# Mutating a nanobody against ribosomal protein uL23

The target is large ribosomal subunit protein uL23 from an Anaerolineae bacterium.

Target sequence: MNIYDVILRPITTEKVYRLRPEGKYAFEVAPKANKHEVKAAVEKAFEVNVVAVNMINIPPKRRRVGRRWIVSQPQRRKAIVKLAAGQSIRALETA

Starting nanobody (VHH), numbered sequentially along the chain: QVQLQESGGGLVQPGGSLRLSCAASGRFRVIRPGSWFRQAPGKEREFVAVAARKYGATFYADSVQGRFTVSRDDAKNTVYLQMNSLKPEDTAVYYCAIDVRDYYGRNYFYWGQGTQVTVSS

Computed backbone of the complex, before any changes:
């Protein structure tokens, strides 16, 4: 997978902001991205060192329409990365 | 020391466009990521967009994806935010935020003063 296609967007919800003191940042990533690709993408994009990656799958949602099932929401994937001690991505922090 | 000069804000009708600029001046080697945040009255400052230095990587908040484009001109040490299809909920003070690397490899972070964007009919 092209490293530039791995990260879709940063996740900036209140829950994620509480992770920032632990050196952790969250991203929505390509559904087929693995933790090694996420580590490489974050390190190259933001010039930091990633020491851990936790992957979170959000399974697709399906709905019944008549006799058929359709996909109403596709699979999504999130990643929480932990940076090396003393490092931060200040460009994603509100303060 | 580094100074940021923001410009391009103003009053615009819904559906209109504005282009914000953030020019960095002073003693530094490079701008690392440059980003934009915004703060509506009575609300917390929120992330809008970031342009990474390497490989042209850009990322956006969900609320502006597809309407806003962040870019950079490293020769001018300037970061831009092109805002299209503006909505009243985009009304806010917009701040640029610049991470710079000095000649000794140390990183410093600076906020701009803010520029008002008002979208109303």
């Amino acid at each position: 997978m092209n490293i530039y296609d791995v990260i879709l967007r940063p996740i900036t919800t209140e829950k994620v902001y509480r992770l920032r003191p632990e050196g952790k940042y969250a991203f929505e990533v390509a559904p087929k991205a693995n933790k090694h690709e996420v580590k490489a993408a974050v390190e190259k994009a933001f010039e930091v060192n990633v020491v851990a990656v936790n992957m979170i799958n959000i399974p697709p949602k399906r709905r019944r329409v008549g006799r058929r099932w359709i996909v109403s929401q596709p699979q999504r994937r999130k990643a929480i990365v932990k940076l090396a001690a003393g490092q931060s991505i200040r460009a994603l922090e509100t303060a | 020391q580094v100074q940021l000069q923001e410009s391009g804000g103003g009053l615009v009708q819904p559906g209109g466009s504005l282009r914000l600029s953030c020019a960095a001046s002073g003693r530094f080697r490079v701008i690392r990521p440059g980003s934009w945040f915004r703060q509506a009255p009575g609300k917390e400052r929120e992330f809008v967009a970031v342009a990474a230095r390497k490989y042209g990587a850009t990322f956006y908040a969900d609320s502006v994806q597809g309407r806003f484009t962040v870019s950079r001109d490293d020769a001018k040490n300037t970061v831009y935010l092109q805002m299209n299809s503006l909505k009243p909920e985009d009304t806010a003070v917009y701040y640029c935020a610049i991470d710079v690397r000095d000649y000794y490899g140390r990183n410093y972070f600076y906020w701009g003063q803010g520029t008002q964007v008002t979208v109303s009919s």

All structures and outcomes here are computed predictions of the binding interface, not measurements.

## 1. R32L+F59I

In the nanobody's CDR1, R32 hydrogen-bonds to the backbone of target F46 and E47, while F59 in CDR2 rests against target I7, P10 and F46. The candidate is predicted to bind far worse than its parent, the starting design.

No reliable binding pose emerges. Leucine's side chain cannot hydrogen-bond and isoleucine lacks a broad aromatic face, so either mutation could be responsible.

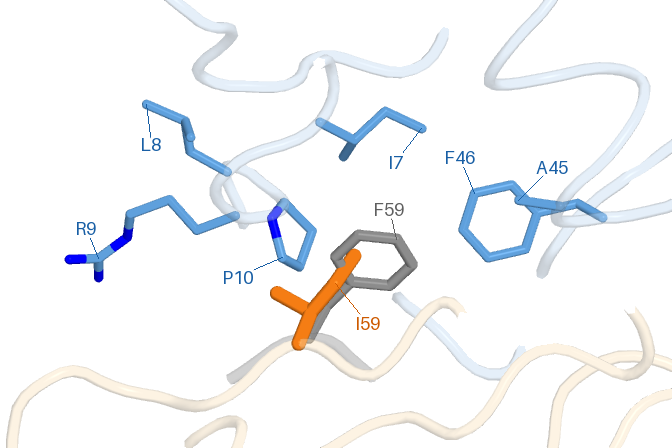
F59I is shown with the old side chain gray, the new one orange, and target residues, including I7, P10 and F46, blue. In every panel, a dashed line is a polar contact in that particular model; the text goes by what most predictions agree on, which may be fewer bonds.

## 2. R32Y+P33Y+Y55V

Nanobody R32 bonds to the target backbone, P33 touches target A91, and Y55 in CDR2 meets target Y4 and K44. This combination underperforms badly in silico.

Its placement on the target is uncertain. Two new rings may crowd CDR1, or valine may fall short of tyrosine's contacts.

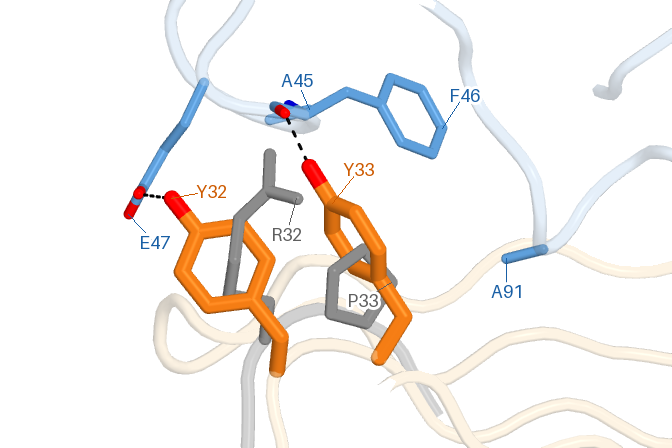
R32Y+P33Y is shown beside target A45, F46, E47 and A91.

## 3. S35G

S35 in CDR1 sits against target A91 and hydrogen-bonds to its backbone. With glycine, the modelled interaction gets weaker.

G35 makes no lasting contact with the target. The likely cost is the serine hydroxyl, a compact partner for backbone groups exposed near the end of a helix.

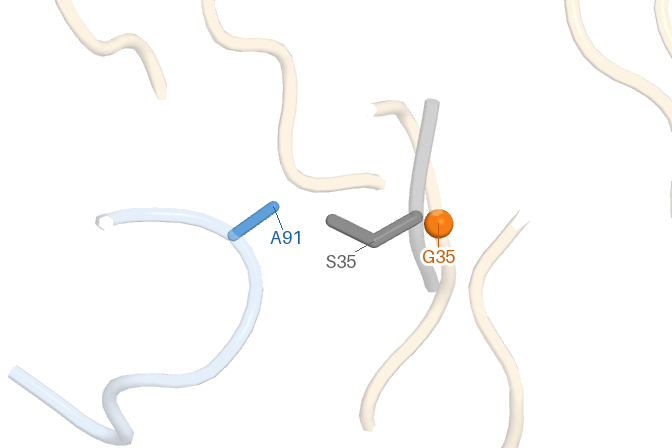
S35G is shown beside target A91.

## 4. S35I+R101L

Nanobody S35 bonds to target A91, and R101 in CDR3 forms a salt bridge with target E47. The pair of mutations is computed to be strongly unfavorable.

The prediction settles on no dependable complex. Both mutations replace a polar partner with hydrocarbon, and their effects cannot be separated.

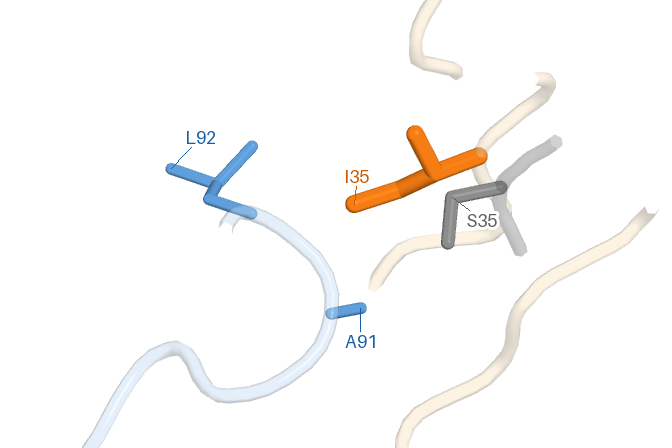
S35I is shown beside target A91 and L92.

## 5. K54F+F59Y

In CDR2, K54 lies against target E47, and F59 covers target I7, P10 and F46. The candidate outperforms the starting design in silico and becomes the parent.

F54 and Y59 keep the same partners, so the contacts do not explain the gain. A ring at 54 may offer more packing surface, while tyrosine preserves the ring at 59, but neither mutation is tested alone.

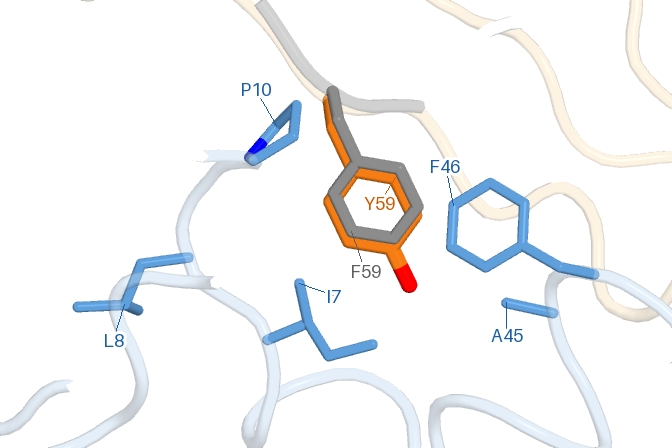
F59Y is shown beside target I7, L8, P10, A45 and F46.

## 6. A52V

A52 in CDR2 touches A45 on a target helix. With valine, the modelled interaction gets stronger, and A52V joins K54F+F59Y in the parent.

V52 reaches target F46 as well as A45. Its two extra methyl groups probably fill a small hydrophobic gap against the helix.

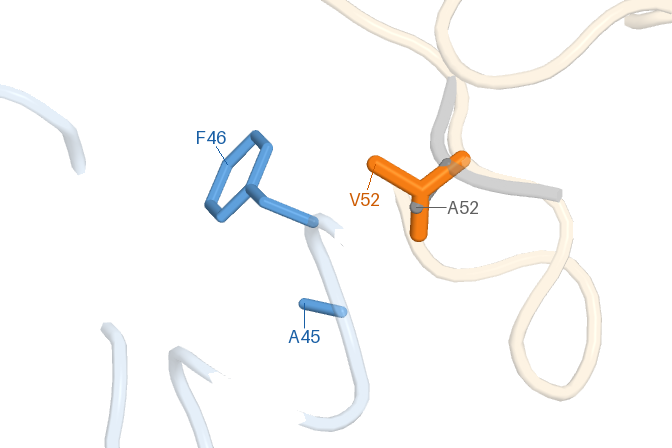
A52V is shown beside target A45 and F46.

## 7. S35P

Proline replaces nanobody S35, which hydrogen-bonds to the backbone of target A91. The candidate is predicted to bind much worse.

It has no trustworthy pose. Proline removes the hydroxyl and restricts the backbone, which may distort the nanobody locally.

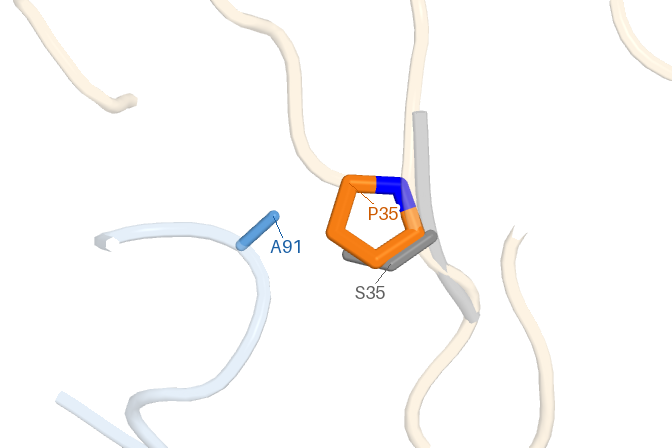
S35P is laid onto the parent's pose beside target A91.

## 8. R32K+P33W+R106E

Nanobody R32 bonds to the backbone of target F46 and E47, P33 touches target A91, and R106 in CDR3 has no regular partner. Together, the mutations are computed to be unfavorable.

K32 forms a salt bridge with target E47 in place of the backbone bonds, W33 covers target R90 and A91, and E106 stays unengaged. Nanobody S35 and F37 lose their packing against target A91, as does V52 against target A45. These scattered losses suggest a shifted fit.

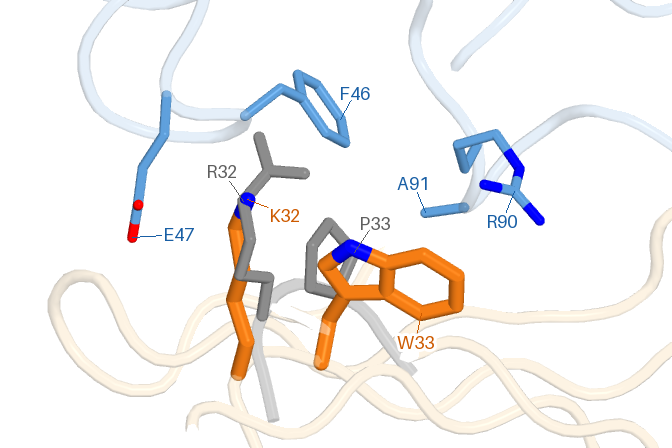
R32K+P33W is shown beside target F46, E47, R90 and A91.

## 9. F109P

F109 in CDR3 lies across target R90 and A91. Proline here underperforms the parent by a wide margin in silico.

P109 retains only the R90 contact. Nanobody R45 gains a hydrogen bond to the backbone of target T94, but nanobody E44 approaches the similarly negative target E14. Lost ring packing, backbone strain and charge repulsion may all contribute.

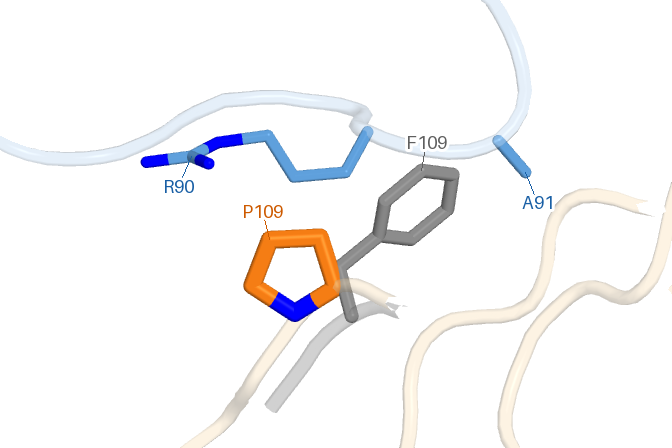
F109P is shown beside target R90 and A91.

## 10. F109S

Serine replaces the nanobody's F109 ring, which contacts target R90 and A91. The modelled interaction weakens.

S109 also touches only R90. Both substitutions give up A91, suggesting that side-chain reach matters here, while proline's larger penalty may reflect its backbone constraint.

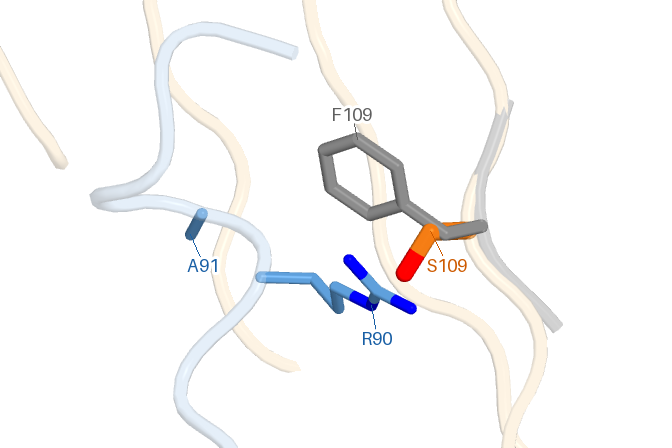
F109S is shown beside target R90 and A91.

## 11. S35R

Nanobody S35, nestled against target A91 and bonded to its backbone, becomes arginine. The mutation is computed to be highly unfavorable.

No convincing bound arrangement is found. Arginine can donate hydrogen bonds but is probably too long for this space. Taken with glycine, isoleucine and proline, it suggests a site suited to a side chain both small and polar.

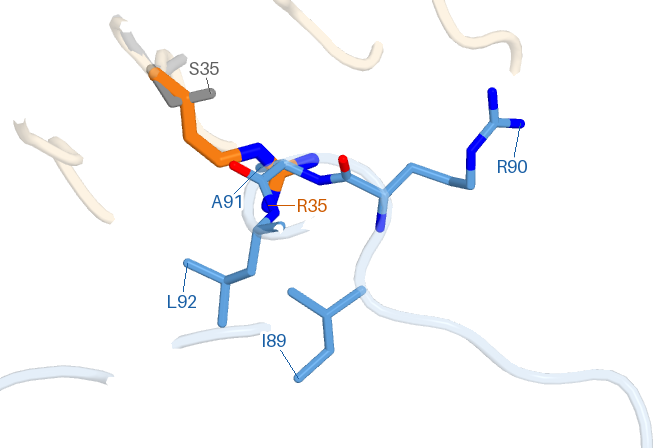
S35R is laid onto the parent's pose beside target I89, R90, A91 and L92.

## 12. P33W+D99E

Nanobody P33 contacts target A91, while D99 in CDR3 only grazes target R90. The candidate is predicted to bind about as well as the parent, which is retained.

W33 spans target R90 and A91, and E99 remains marginal. Meanwhile, nanobody R32 loses its bonds to the target backbone and S35 its packing against A91. Tryptophan's added surface may roughly offset those losses.

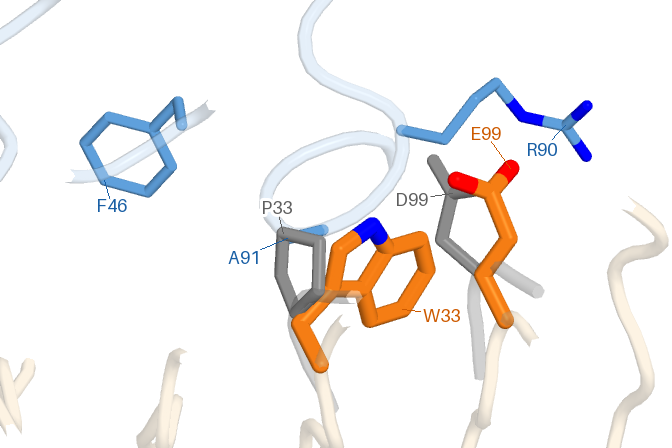
P33W+D99E is shown beside target F46, R90 and A91.

## 13. R32K+P33W

Nanobody R32, bonded to the backbone of target F46 and E47, and P33, against target A91, now change without R106E. The pair underperforms in silico.

K32 touches target E47 without a salt bridge. W33 covers target R90 and A91, but nanobody F37 and F109 lose A91. R106E is therefore not needed for a decline, and since W33 is tolerated in candidate 12, lysine is the likelier cause.

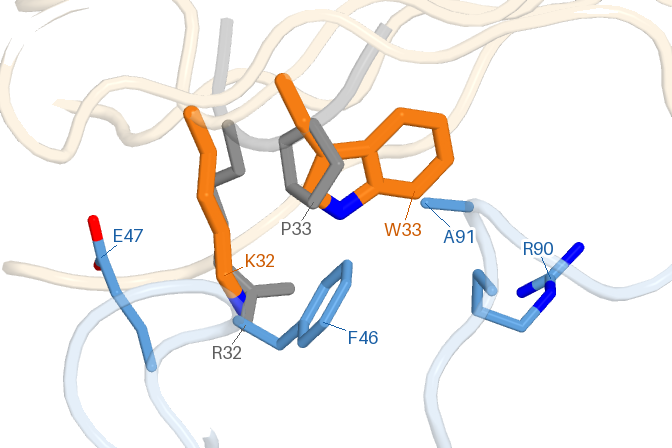
R32K+P33W is shown beside target F46, E47, R90 and A91.

## 14. Y55V+Y59P

In the current parent, Y55 leans on target Y4, and Y59 on target I7 and F46. Replacing both makes the modelled interaction far weaker.

The nanobody cannot be placed with confidence. Removing two rings probably strips CDR2 of packing surface, and proline may also disturb its backbone.

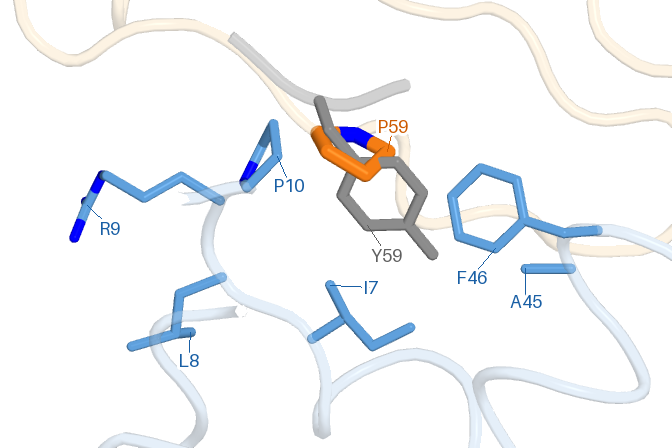
Y59P is shown beside target I7, L8, R9, P10, A45 and F46.

## 15. P33W+F109Q

Nanobody P33 and F109 both touch target A91, and F109 also meets target R90. The candidate performs about level with the parent in silico and is not carried forward.

W33 lies over R90 and A91, and Q109 hydrogen-bonds to R90. Nanobody R32 again loses its backbone bonds, and S35 its packing. The new bond or tryptophan's coverage may compensate for the missing phenylalanine.

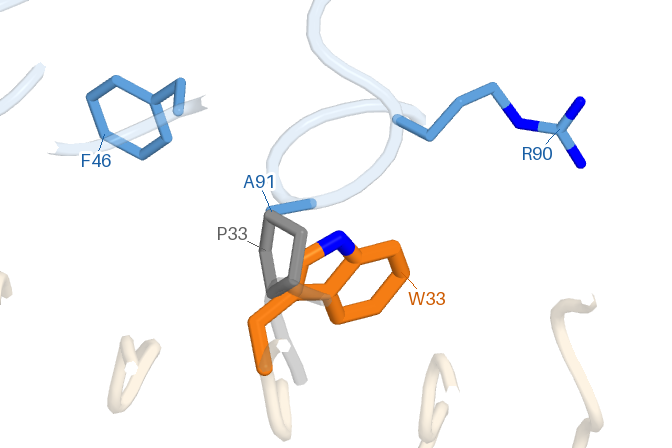
P33W is shown beside target F46, R90 and A91.

## 16. R32G

Nanobody R32, which hydrogen-bonds to the backbone of target F46 and E47, changes alone. The glycine candidate is predicted to bind worse.

G32 has no stable partner, nanobody P33 loses target A91, and nanobody F54 loses a contact it makes with target Y4 in the parent. Arginine may help seat both loops, or glycine may make CDR1 too flexible.

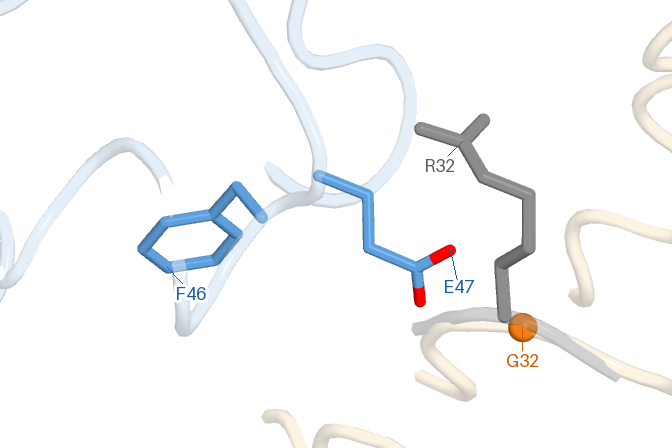
R32G is shown beside target F46 and E47.

## 17. R32K+P33I+V52N

In the parent, R32 bonds to the target backbone, P33 meets target A91, and V52 fits against target A45 and F46. This set is computed to be very unfavorable.

K32 merely touches target E47, and I33 keeps A91. N52 contacts A45 and hydrogen-bonds to its backbone, but loses F46. A polar amide may suit this hydrophobic spot poorly, although lysine could share the blame.

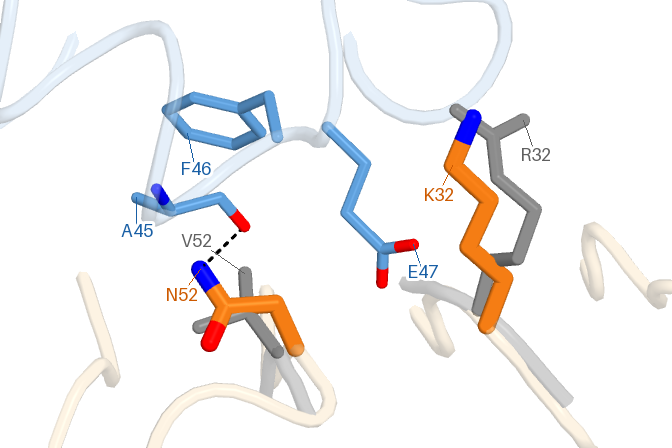
R32K+V52N is shown beside target A45, F46 and E47.

## 18. P33W+A57R+F109Y

Nanobody P33 touches target A91, A57 in CDR2 has no persistent contact, and F109 covers target R90 and A91. The candidate is predicted to bind better and becomes the parent.

R57 rests against target Y4, hydrogen-bonds to its backbone and forms a salt bridge with target D5. W33 covers R90 and A91, while Y109 contacts R90 and bonds to its backbone. These gains apparently outweigh the loss of nanobody R32's backbone bonds and S35's packing. Arginine's new reach is a plausible contributor, but no candidate isolates it.

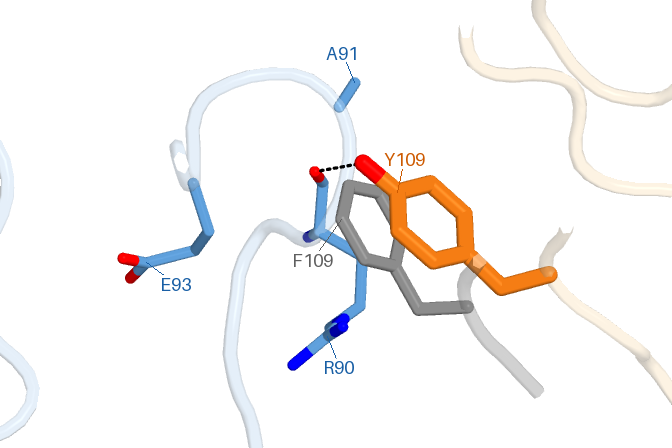
F109Y is shown beside target R90, A91 and E93.

## The final design

Candidate 18 is the best overall. It carries P33W+A52V+K54F+A57R+F59Y+F109Y and is predicted to bind far better than the starting nanobody, with a confidently modelled interface.

Final sequence: QVQLQESGGGLVQPGGSLRLSCAASGRFRVIRWGSWFRQAPGKEREFVAVAVRFYGRTYYADSVQGRFTVSRDDAKNTVYLQMNSLKPEDTAVYYCAIDVRDYYGRNYYYWGQGTQVTVSS

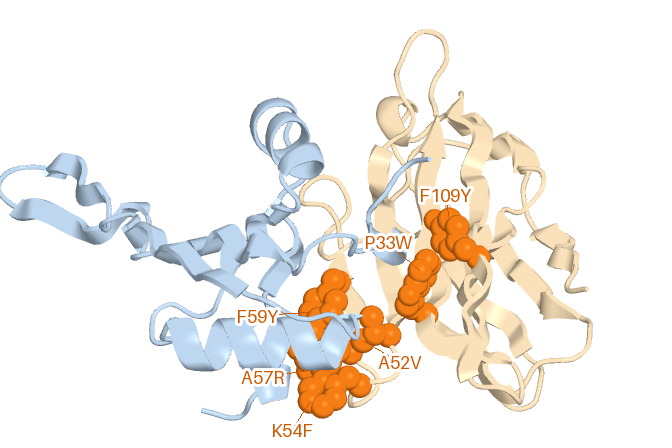
The final complex is shown with the target pale blue, the nanobody pale orange and the side chains that differ from the start as orange spheres.

## What this target wants from a binder

Along the target's N-terminal segment and the helix bearing K44 to F46, the predictions favor a largely hydrophobic, aromatic CDR2. Nanobody V52 meets target F46, F54 spans target I3, Y4, K44 and A45, Y55 rests on target Y4, and Y59 covers target I7 and F46. A long, positive side chain at 57 can reach target Y4 and D5.

Around target R90 and A91, they favor serine at nanobody position 35 for its backbone hydrogen bond. They accommodate tryptophan at 33 and prefer a sizeable residue at 109, with tyrosine in the best design and glutamine tolerated alongside W33.

Target E47 pairs with nanobody R32 and R101 in the final model, and every candidate replacing either arginine underperforms in silico. Framework residues F37, R45, F47 and W111 cover target P10, T12 and L92 to T94, though their preferences are untested.

The predictions argue against replacing nanobody S35, placing glycine at 32, or putting serine or proline at 109. With less certainty, because the mutations come in combinations, they also disfavor lysine at 32, asparagine at 52 and removing the rings at 55 and 59.